Client: Our starting design is a 63-residue minibinder: QEEEELFSSSSRRYRRRREIKRKLKMYKELLKKLREEGGGDPKEVRKIKRQAEQTLRQILELA

Its target is a response regulator receiver domain-containing protein from Novosphingobium: MQFWAFVSSVPAILVVDDEVLIAWNLAMDLESMGAEVIGPFHSLDDALAGVADVTPTLAVLDINLHDRKVWPLAEVLSERGVPMLFVSADIDHGHIAARFPSARKVQKPISAAELKRHVSEMTASTLG

Computed backbone of the complex, before any changes:
């Protein structure tokens, strides 16, 4: 007996953070909201590889990934029109706004409620 | 034809992800217990700390 495949419109959210516990907490919070998670990835190289064949619905990104900045990944995502939320312990005064003007930024820690609010706003095209 | 190799890799990745999530939930429970035991029996606190540390190491090895 064959069953038909079910198509889901669930958002696919990229998560990148080199702090393993933070990354997996974010992933679990997003999954509890009904999203699918791409990753989480803990390094720039893994994240770049992870999006080579798939375009996320949106991305939740740490700025500092060990000794590297997330900027090469952010440039790729921006070129693809992927909305970005930067979540970082130290948010610089305006460099994100200059390079990624539509990106959102939140200082760590981010609560589940705050994460839900940002993700909902980022996936909506207009207010209902 | 090459589906067996892909299935095996996919299945291993899925099981690893599921195991990480399970251990993270366990780690969070241990941290909650540690907060609730604040000022309690030092032997019980030490036991919970060791369990949390072990669980964290396992997460890091899997991740």

How does the binder sit?

Consultant: Every structure and binding effect here is computed from modelled interfaces, not measured. The binder's second helix lays R17, I20, K21 and L24 against target W24, while K25, Y27 and K28 reach other residues of the same target helix. Binder R17 and K21 also form salt bridges with target E31. The binder's third helix and tail cover target V20 and L21.

Client: The first step is L6P, in the binder's first helix, where L6 has no lasting target contact. We are deciding what to keep, so is this variant expected to bind worse?

Consultant: No, it is predicted to bind about the same. Proline makes no lasting contact either, which probably explains the tolerance. The start remains our working design.

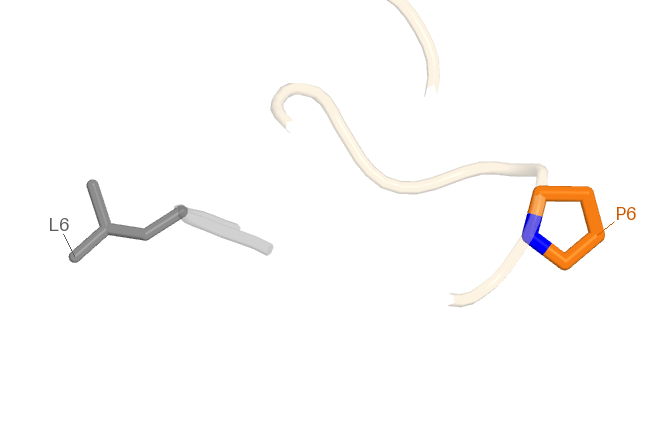
L6P, with the old binder laid onto the new pose, old side chain gray and new orange; target residues, otherwise blue, are too distant to appear. Only one of the repeated predictions is pictured each time, with dashes for its possible hydrogen bonds; the description keeps to bonds found in a majority of the models.

Client: Binder K21 meets target W24, M28 and E31, binder L24 meets target W24, N25 and M28, and binder Y27 meets target L21. Is weaker binding predicted with K21M, L24R and Y27A?

Consultant: Yes, far weaker binding is predicted, and the variant has no reliable placement. Losing a salt bridge and putting charge at a hydrophobic contact could both contribute.

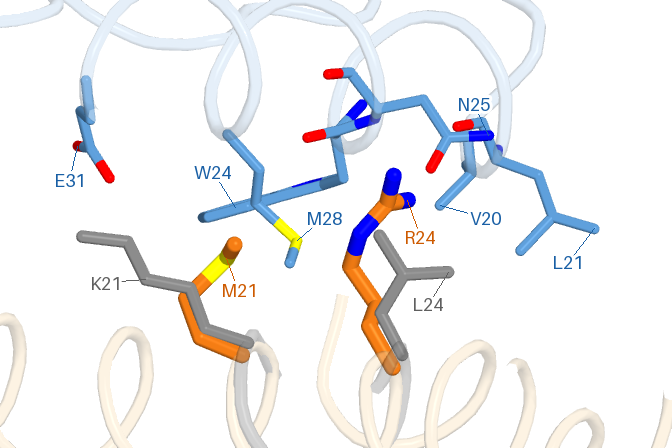
L24R and K21M, overlaid on the earlier pose, near target W24, N25, M28 and E31.

Client: How would the binder fare with K21R, L24Y and I59Y? Its K21 and L24 share target W24 and M28, and its I59 rests against target L21.

Consultant: It is predicted to fare far worse than the working design. No dependable arrangement emerges. Arginine preserves the charge, so added bulk seems the likelier problem.

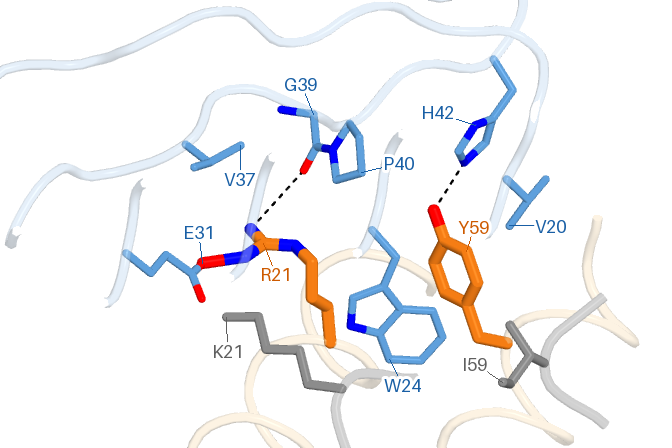
K21R and I59Y, with target V20, W24 and E31.

Client: Suppose Y27H, P42S and L56A were present. Binder Y27 and L56 both lean on target L21, while binder P42 has no regular partner. Would predicted binding be poorer?

Consultant: No, it is expected to be about as good, and the working design stays. Binder H27 and A56 only graze target L21, and binder S42 remains unengaged. Large side chains at binder positions 27 and 56 appear dispensable.

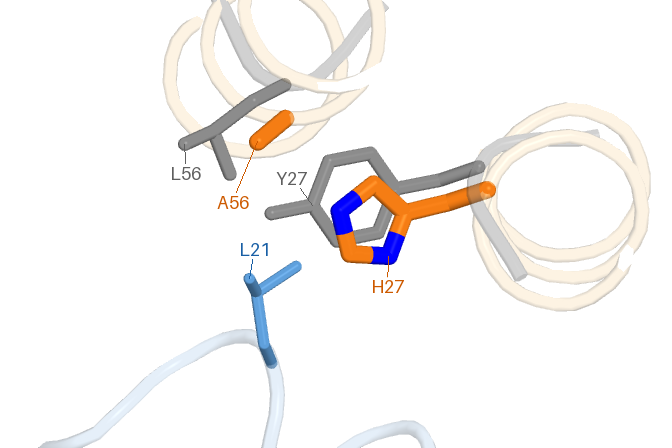
Y27H and L56A beside target L21.

Client: Do L24F, K28R and L56P together raise the computed affinity? Binder L24 lies against target W24, N25 and M28, binder K28 hydrogen-bonds to target N25, and binder L56 touches target L21.

Consultant: No, predicted affinity falls, and the binding position becomes uncertain. Proline may disturb the third helix, or phenylalanine may crowd the interface. The arginine's own effect cannot be separated out.

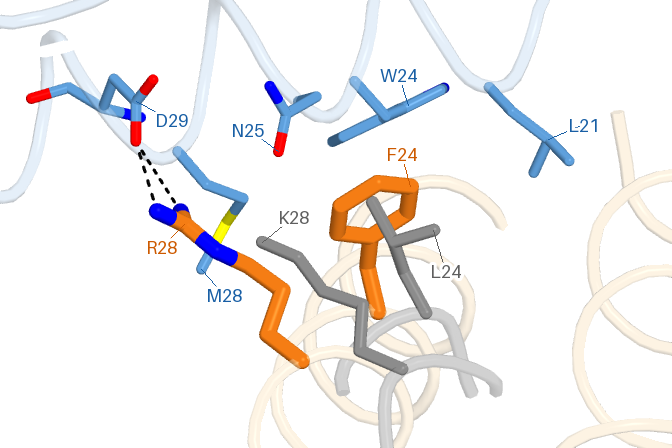
L24F and K28R, with target W24, N25, M28 and D29.

Client: Binder R17 lies against target W24, pairs with E31 and hydrogen-bonds to the G39 backbone. Binder L56 and I59 contact target L21. Would you expect R17Q, L56F and I59V to destabilise the complex?

Consultant: Yes, the modelled complex is greatly destabilised, with no trustworthy contacts to read. Glutamine is neutral and shorter than arginine, so it plausibly cannot do all those jobs, though the other replacements may matter too.

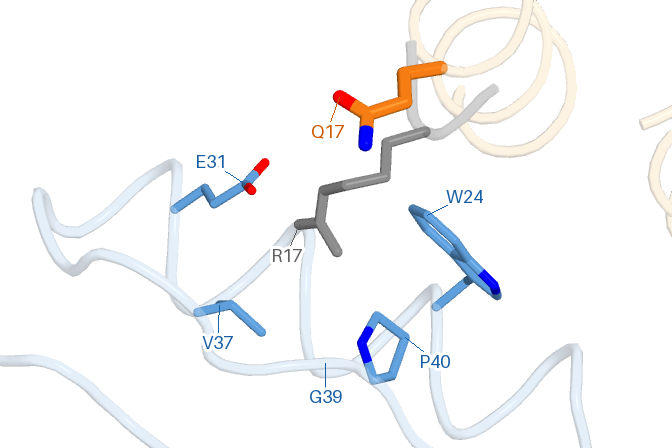
R17Q, with target W24, E31 and G39.

Client: Is R17Q with L56I and L60E expected to bind worse than the working design? Binder R17 reaches target W24, E31 and G39, while binder L56 and L60 cover target L21 and V20 respectively.

Consultant: Yes, far worse by prediction. The binder finds no convincing seat. Besides losing the arginine, it may pay for placing a carboxylate beside hydrophobic target V20.

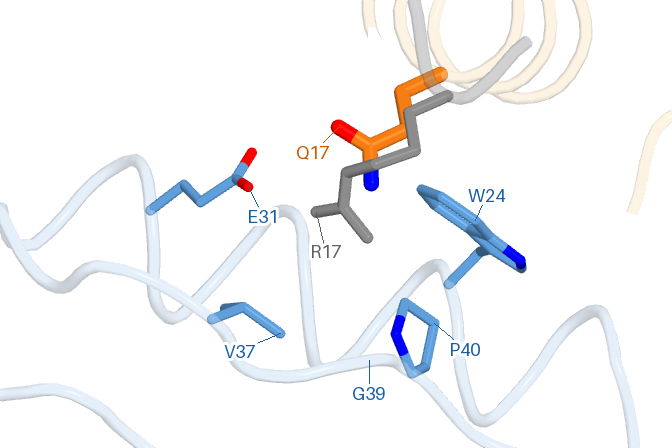
R17Q near target W24, E31, G39 and P40.

Client: This step is L24Y alone, replacing the binder leucine nestled among target W24, N25 and M28. Would weaker binding be expected?

Consultant: Yes, much weaker binding is expected. The new contacts are uncertain, but the tyrosine ring probably does not fit where leucine does. This replacement could by itself account for the loss seen alongside K21R and I59Y.

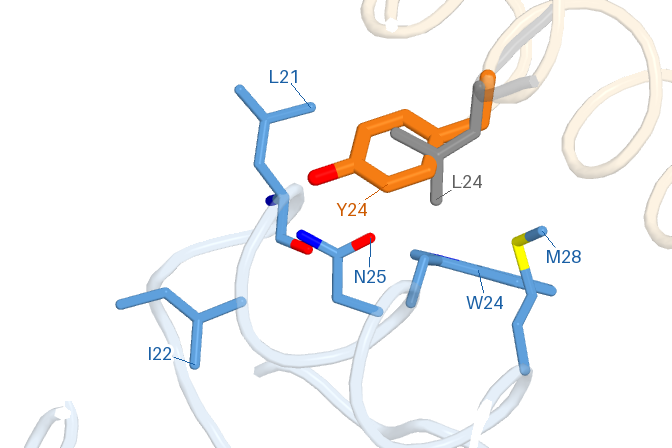
L24Y, overlaid on the earlier pose, among target L21, W24, N25 and M28.

Client: Were the binder to carry only R17Y, exchanging the arginine that meets target W24, E31 and G39, how would it fare?

Consultant: Far worse, the predictions say, with no settled pose. Tyrosine can lie against tryptophan but cannot form a salt bridge, which suggests that arginine's charge and hydrogen bonding matter here.

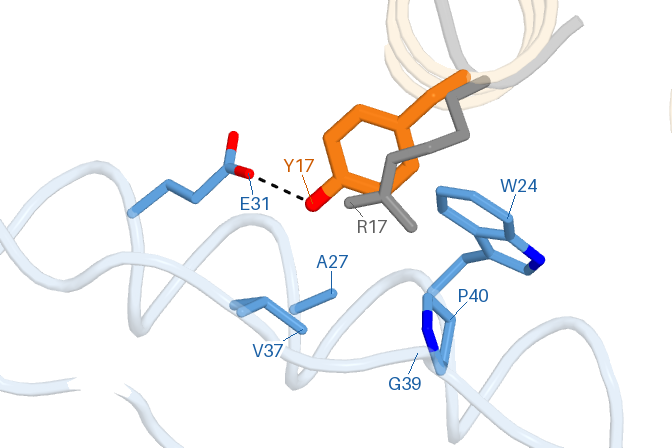
R17Y, with target W24, A27, E31 and G39.

Client: Suppose it carried R17T, I20M and L56Y. Binder R17 and I20 both touch target W24, and binder L56 touches target L21. Would it be expected to become a poorer binder?

Consultant: Yes, a poorer one is predicted, and its placement is doubtful. Threonine is probably too short to reach target E31 and G39, although the three replacements cannot be judged separately.

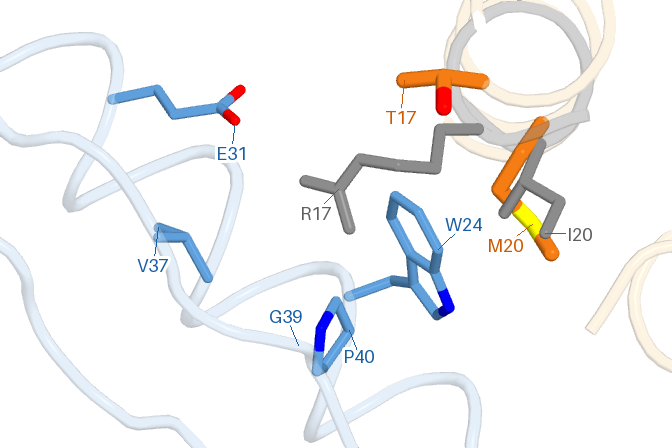
R17T and I20M, with target W24, E31 and G39.

Client: Is there a predicted affinity gain from R17T, L24N and K28Q? Binder R17 and L24 contact target W24, and binder K28 hydrogen-bonds to target N25.

Consultant: No, computed affinity drops sharply, and no clear binding mode remains. Asparagine brings a polar amide to a largely hydrophobic spot, which may compound the loss of the arginine.

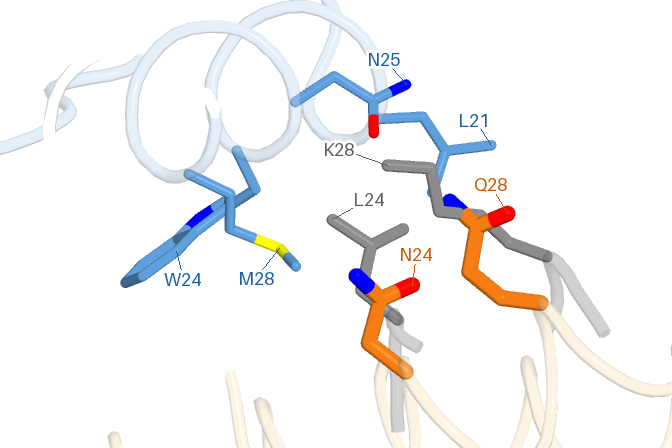
L24N and K28Q, overlaid on the earlier pose, near target W24, N25 and M28.

Client: Would you expect R17A, I20P and K28P to destabilise the complex? The first two replace binder residues on target W24, and the third replaces a partner of target N25.

Consultant: Yes, severe destabilisation is expected. The binder cannot be placed with confidence. Proline lacks the backbone hydrogen that helices rely on, so two of them probably distort the main binding helix, while alanine gives up arginine's reach.

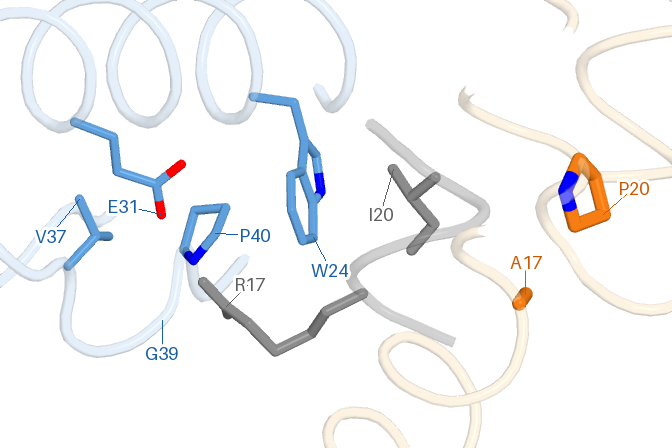
R17A and I20P, overlaid on the earlier pose, near target W24, E31 and G39.

Client: Binder K25 rests on target M28. Is K25H expected to bind worse than the working design?

Consultant: Yes, it is predicted to bind worse, with an uncertain pose. A rigid ring may suit this spot less well than flexible lysine, but the contacts do not establish why.

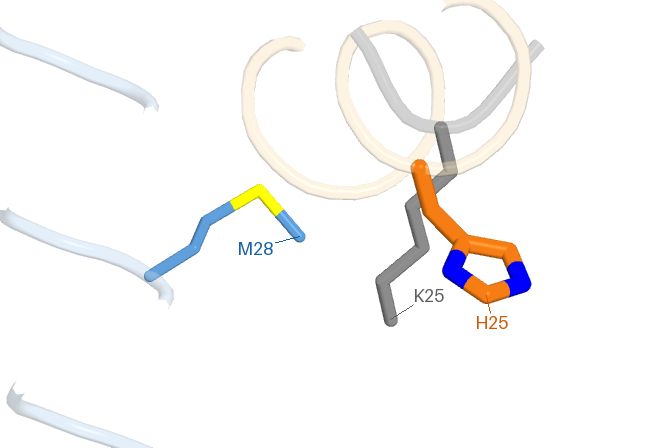
K25H beside target M28.

Client: Binder R17, K21 and L24 all touch target W24, and the first two pair with target E31. Is weaker binding expected from R17V, K21A and L24S?

Consultant: Yes, weaker binding is predicted, and the geometry is unreliable. These shorter side chains cannot form the salt bridges and presumably leave the target's tryptophan less covered.

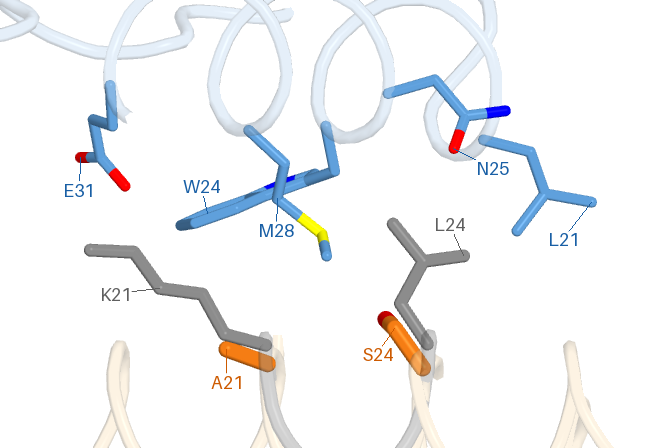
L24S and K21A, overlaid on the earlier pose, near target W24, M28 and E31.

Client: How would I20M, L24Y and A63H fare? Binder I20 and L24 adjoin target W24, and the binder's terminal A63 sits on target V20.

Consultant: They are expected to fare far worse. No credible pose results. L24Y is very costly alone, so this step says little about the other two replacements.

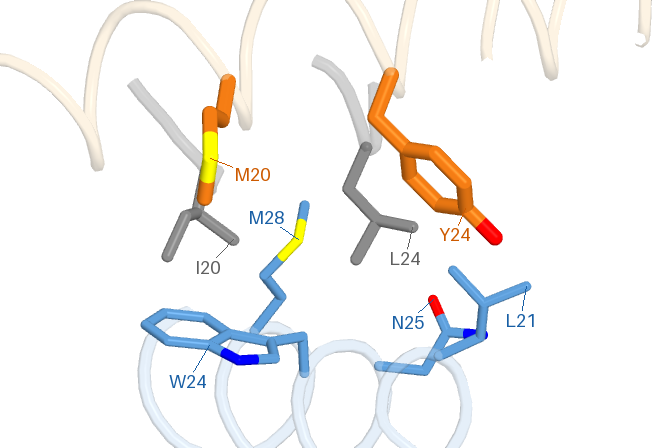
L24Y and I20M, overlaid on the earlier pose, near target L21, W24, N25 and M28.

Client: Suppose I20L, K25H and A63G were present, at binder positions touching target W24, M28 and V20 respectively. Would modelled binding be poorer?

Consultant: Yes, much poorer in the predictions, with the contacts left unresolved. The loss exceeds that of K25H alone, so altered branching at binder position 20 or the missing methyl at 63 may add to it.

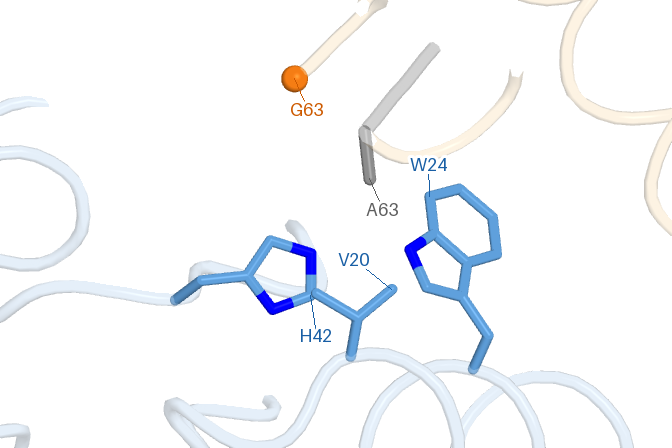
A63G, overlaid on the earlier pose, near target V20, W24 and H42.

Client: Are R13D, E19A and L56A expected to raise affinity? Binder R13 and E19 have no persistent target contacts, while binder L56 lies on target L21.

Consultant: Yes, predicted affinity improves, and all three enter the working design. Binder D13 and A19 still lack regular partners, and binder A56 only brushes target L21, so contacts do not explain the gain. Aspartate might ease repulsion within the binder's arginine-rich stretch, but no replacement is isolated.

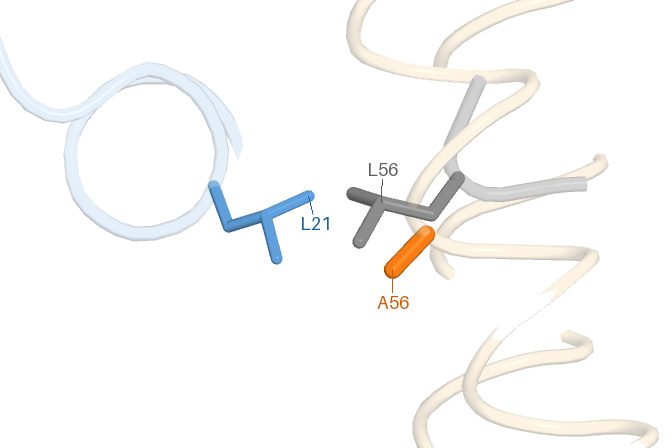
L56A beside target L21.

Client: On that working design, would you expect K25T, Y27H and K28R to destabilise the complex? The outgoing binder residues contact target M28, L21 and N25 respectively.

Consultant: No, the modelled complex is stabilised, and all three are carried forward. Binder R28 hydrogen-bonds to both the side chain and backbone of target N25, lies against target M28 and forms a salt bridge with target D29. Binder T25 and H27 merely skim target M28 and L21. Arginine's long reach and broad charged head offer a plausible reason, though the gain belongs to the set.

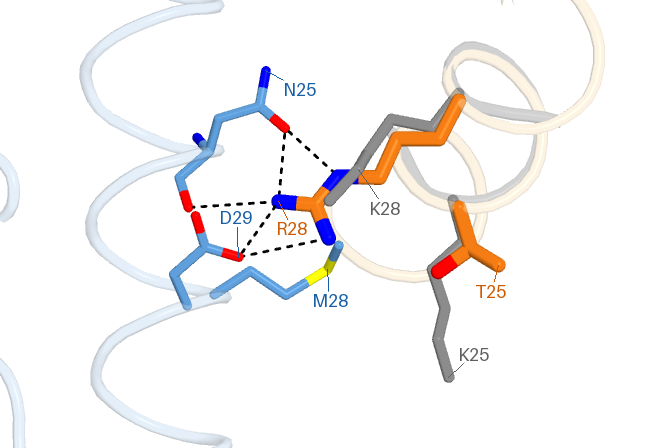
K28R and K25T, with target N25, M28 and D29.

Client: Binder L60 rests against target V20. Is L60R expected to bind worse than the updated working design?

Consultant: No, it is predicted to bind better, and it is kept. Binder R60 spans target V20 and L21, and binder H27 and A56 now settle against that leucine too. Arginine's long hydrocarbon stem probably covers the patch while its charge stays exposed to water.

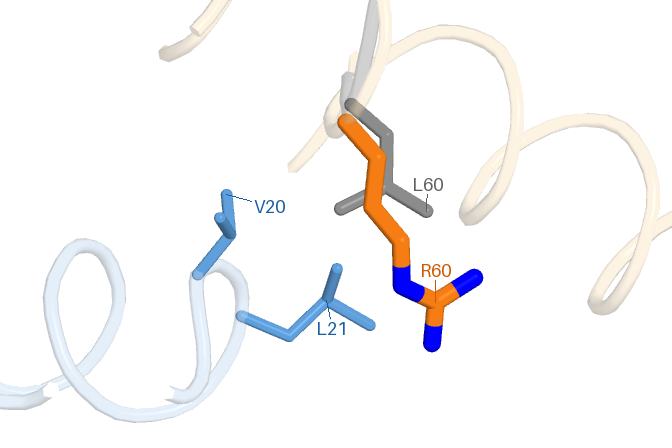
L60R, with target V20 and L21.

Client: Which design is best overall?

Consultant: The one carrying R13D, E19A, K25T, Y27H, K28R, L56A and L60R. It is predicted to bind far better than the start, with a confidently modelled interface: QEEEELFSSSSRDYRRRRAIKRKLTMHRELLKKLREEGGGDPKEVRKIKRQAEQTARQIRELA

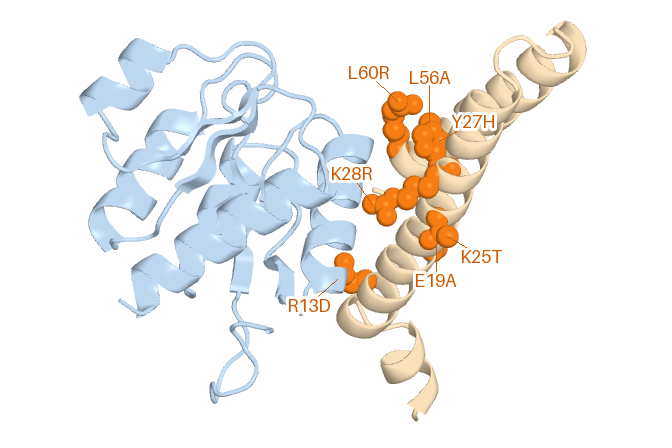
The whole final complex, target pale blue and binder pale orange, with side chains that differ from the start as orange spheres.

Client: What does this target want from a binder?

Consultant: The predictions favor a helix that surrounds target W24 with binder R17, I20, K21 and L24. In the final model, binder R17 also hydrogen-bonds to the target's G39 backbone, and binder K21 supplies the salt bridge to target E31. Every variant altering these four positions fares worse, although only 17 and 24 are changed singly.

They also favor arginine at binder position 28, reaching target N25, M28 and D29, and at 60, lying across target V20 and L21. Binder I59 and A63 help cover that hydrophobic pair, while histidine at 27 and alanine at 56 suffice.

On the binder, they argue against tyrosine at 17 or 24 and histidine at 25. Less directly, the combined replacements warn against short side chains at 17, polar ones at 24, glutamate at 60 and prolines within the contacting helices.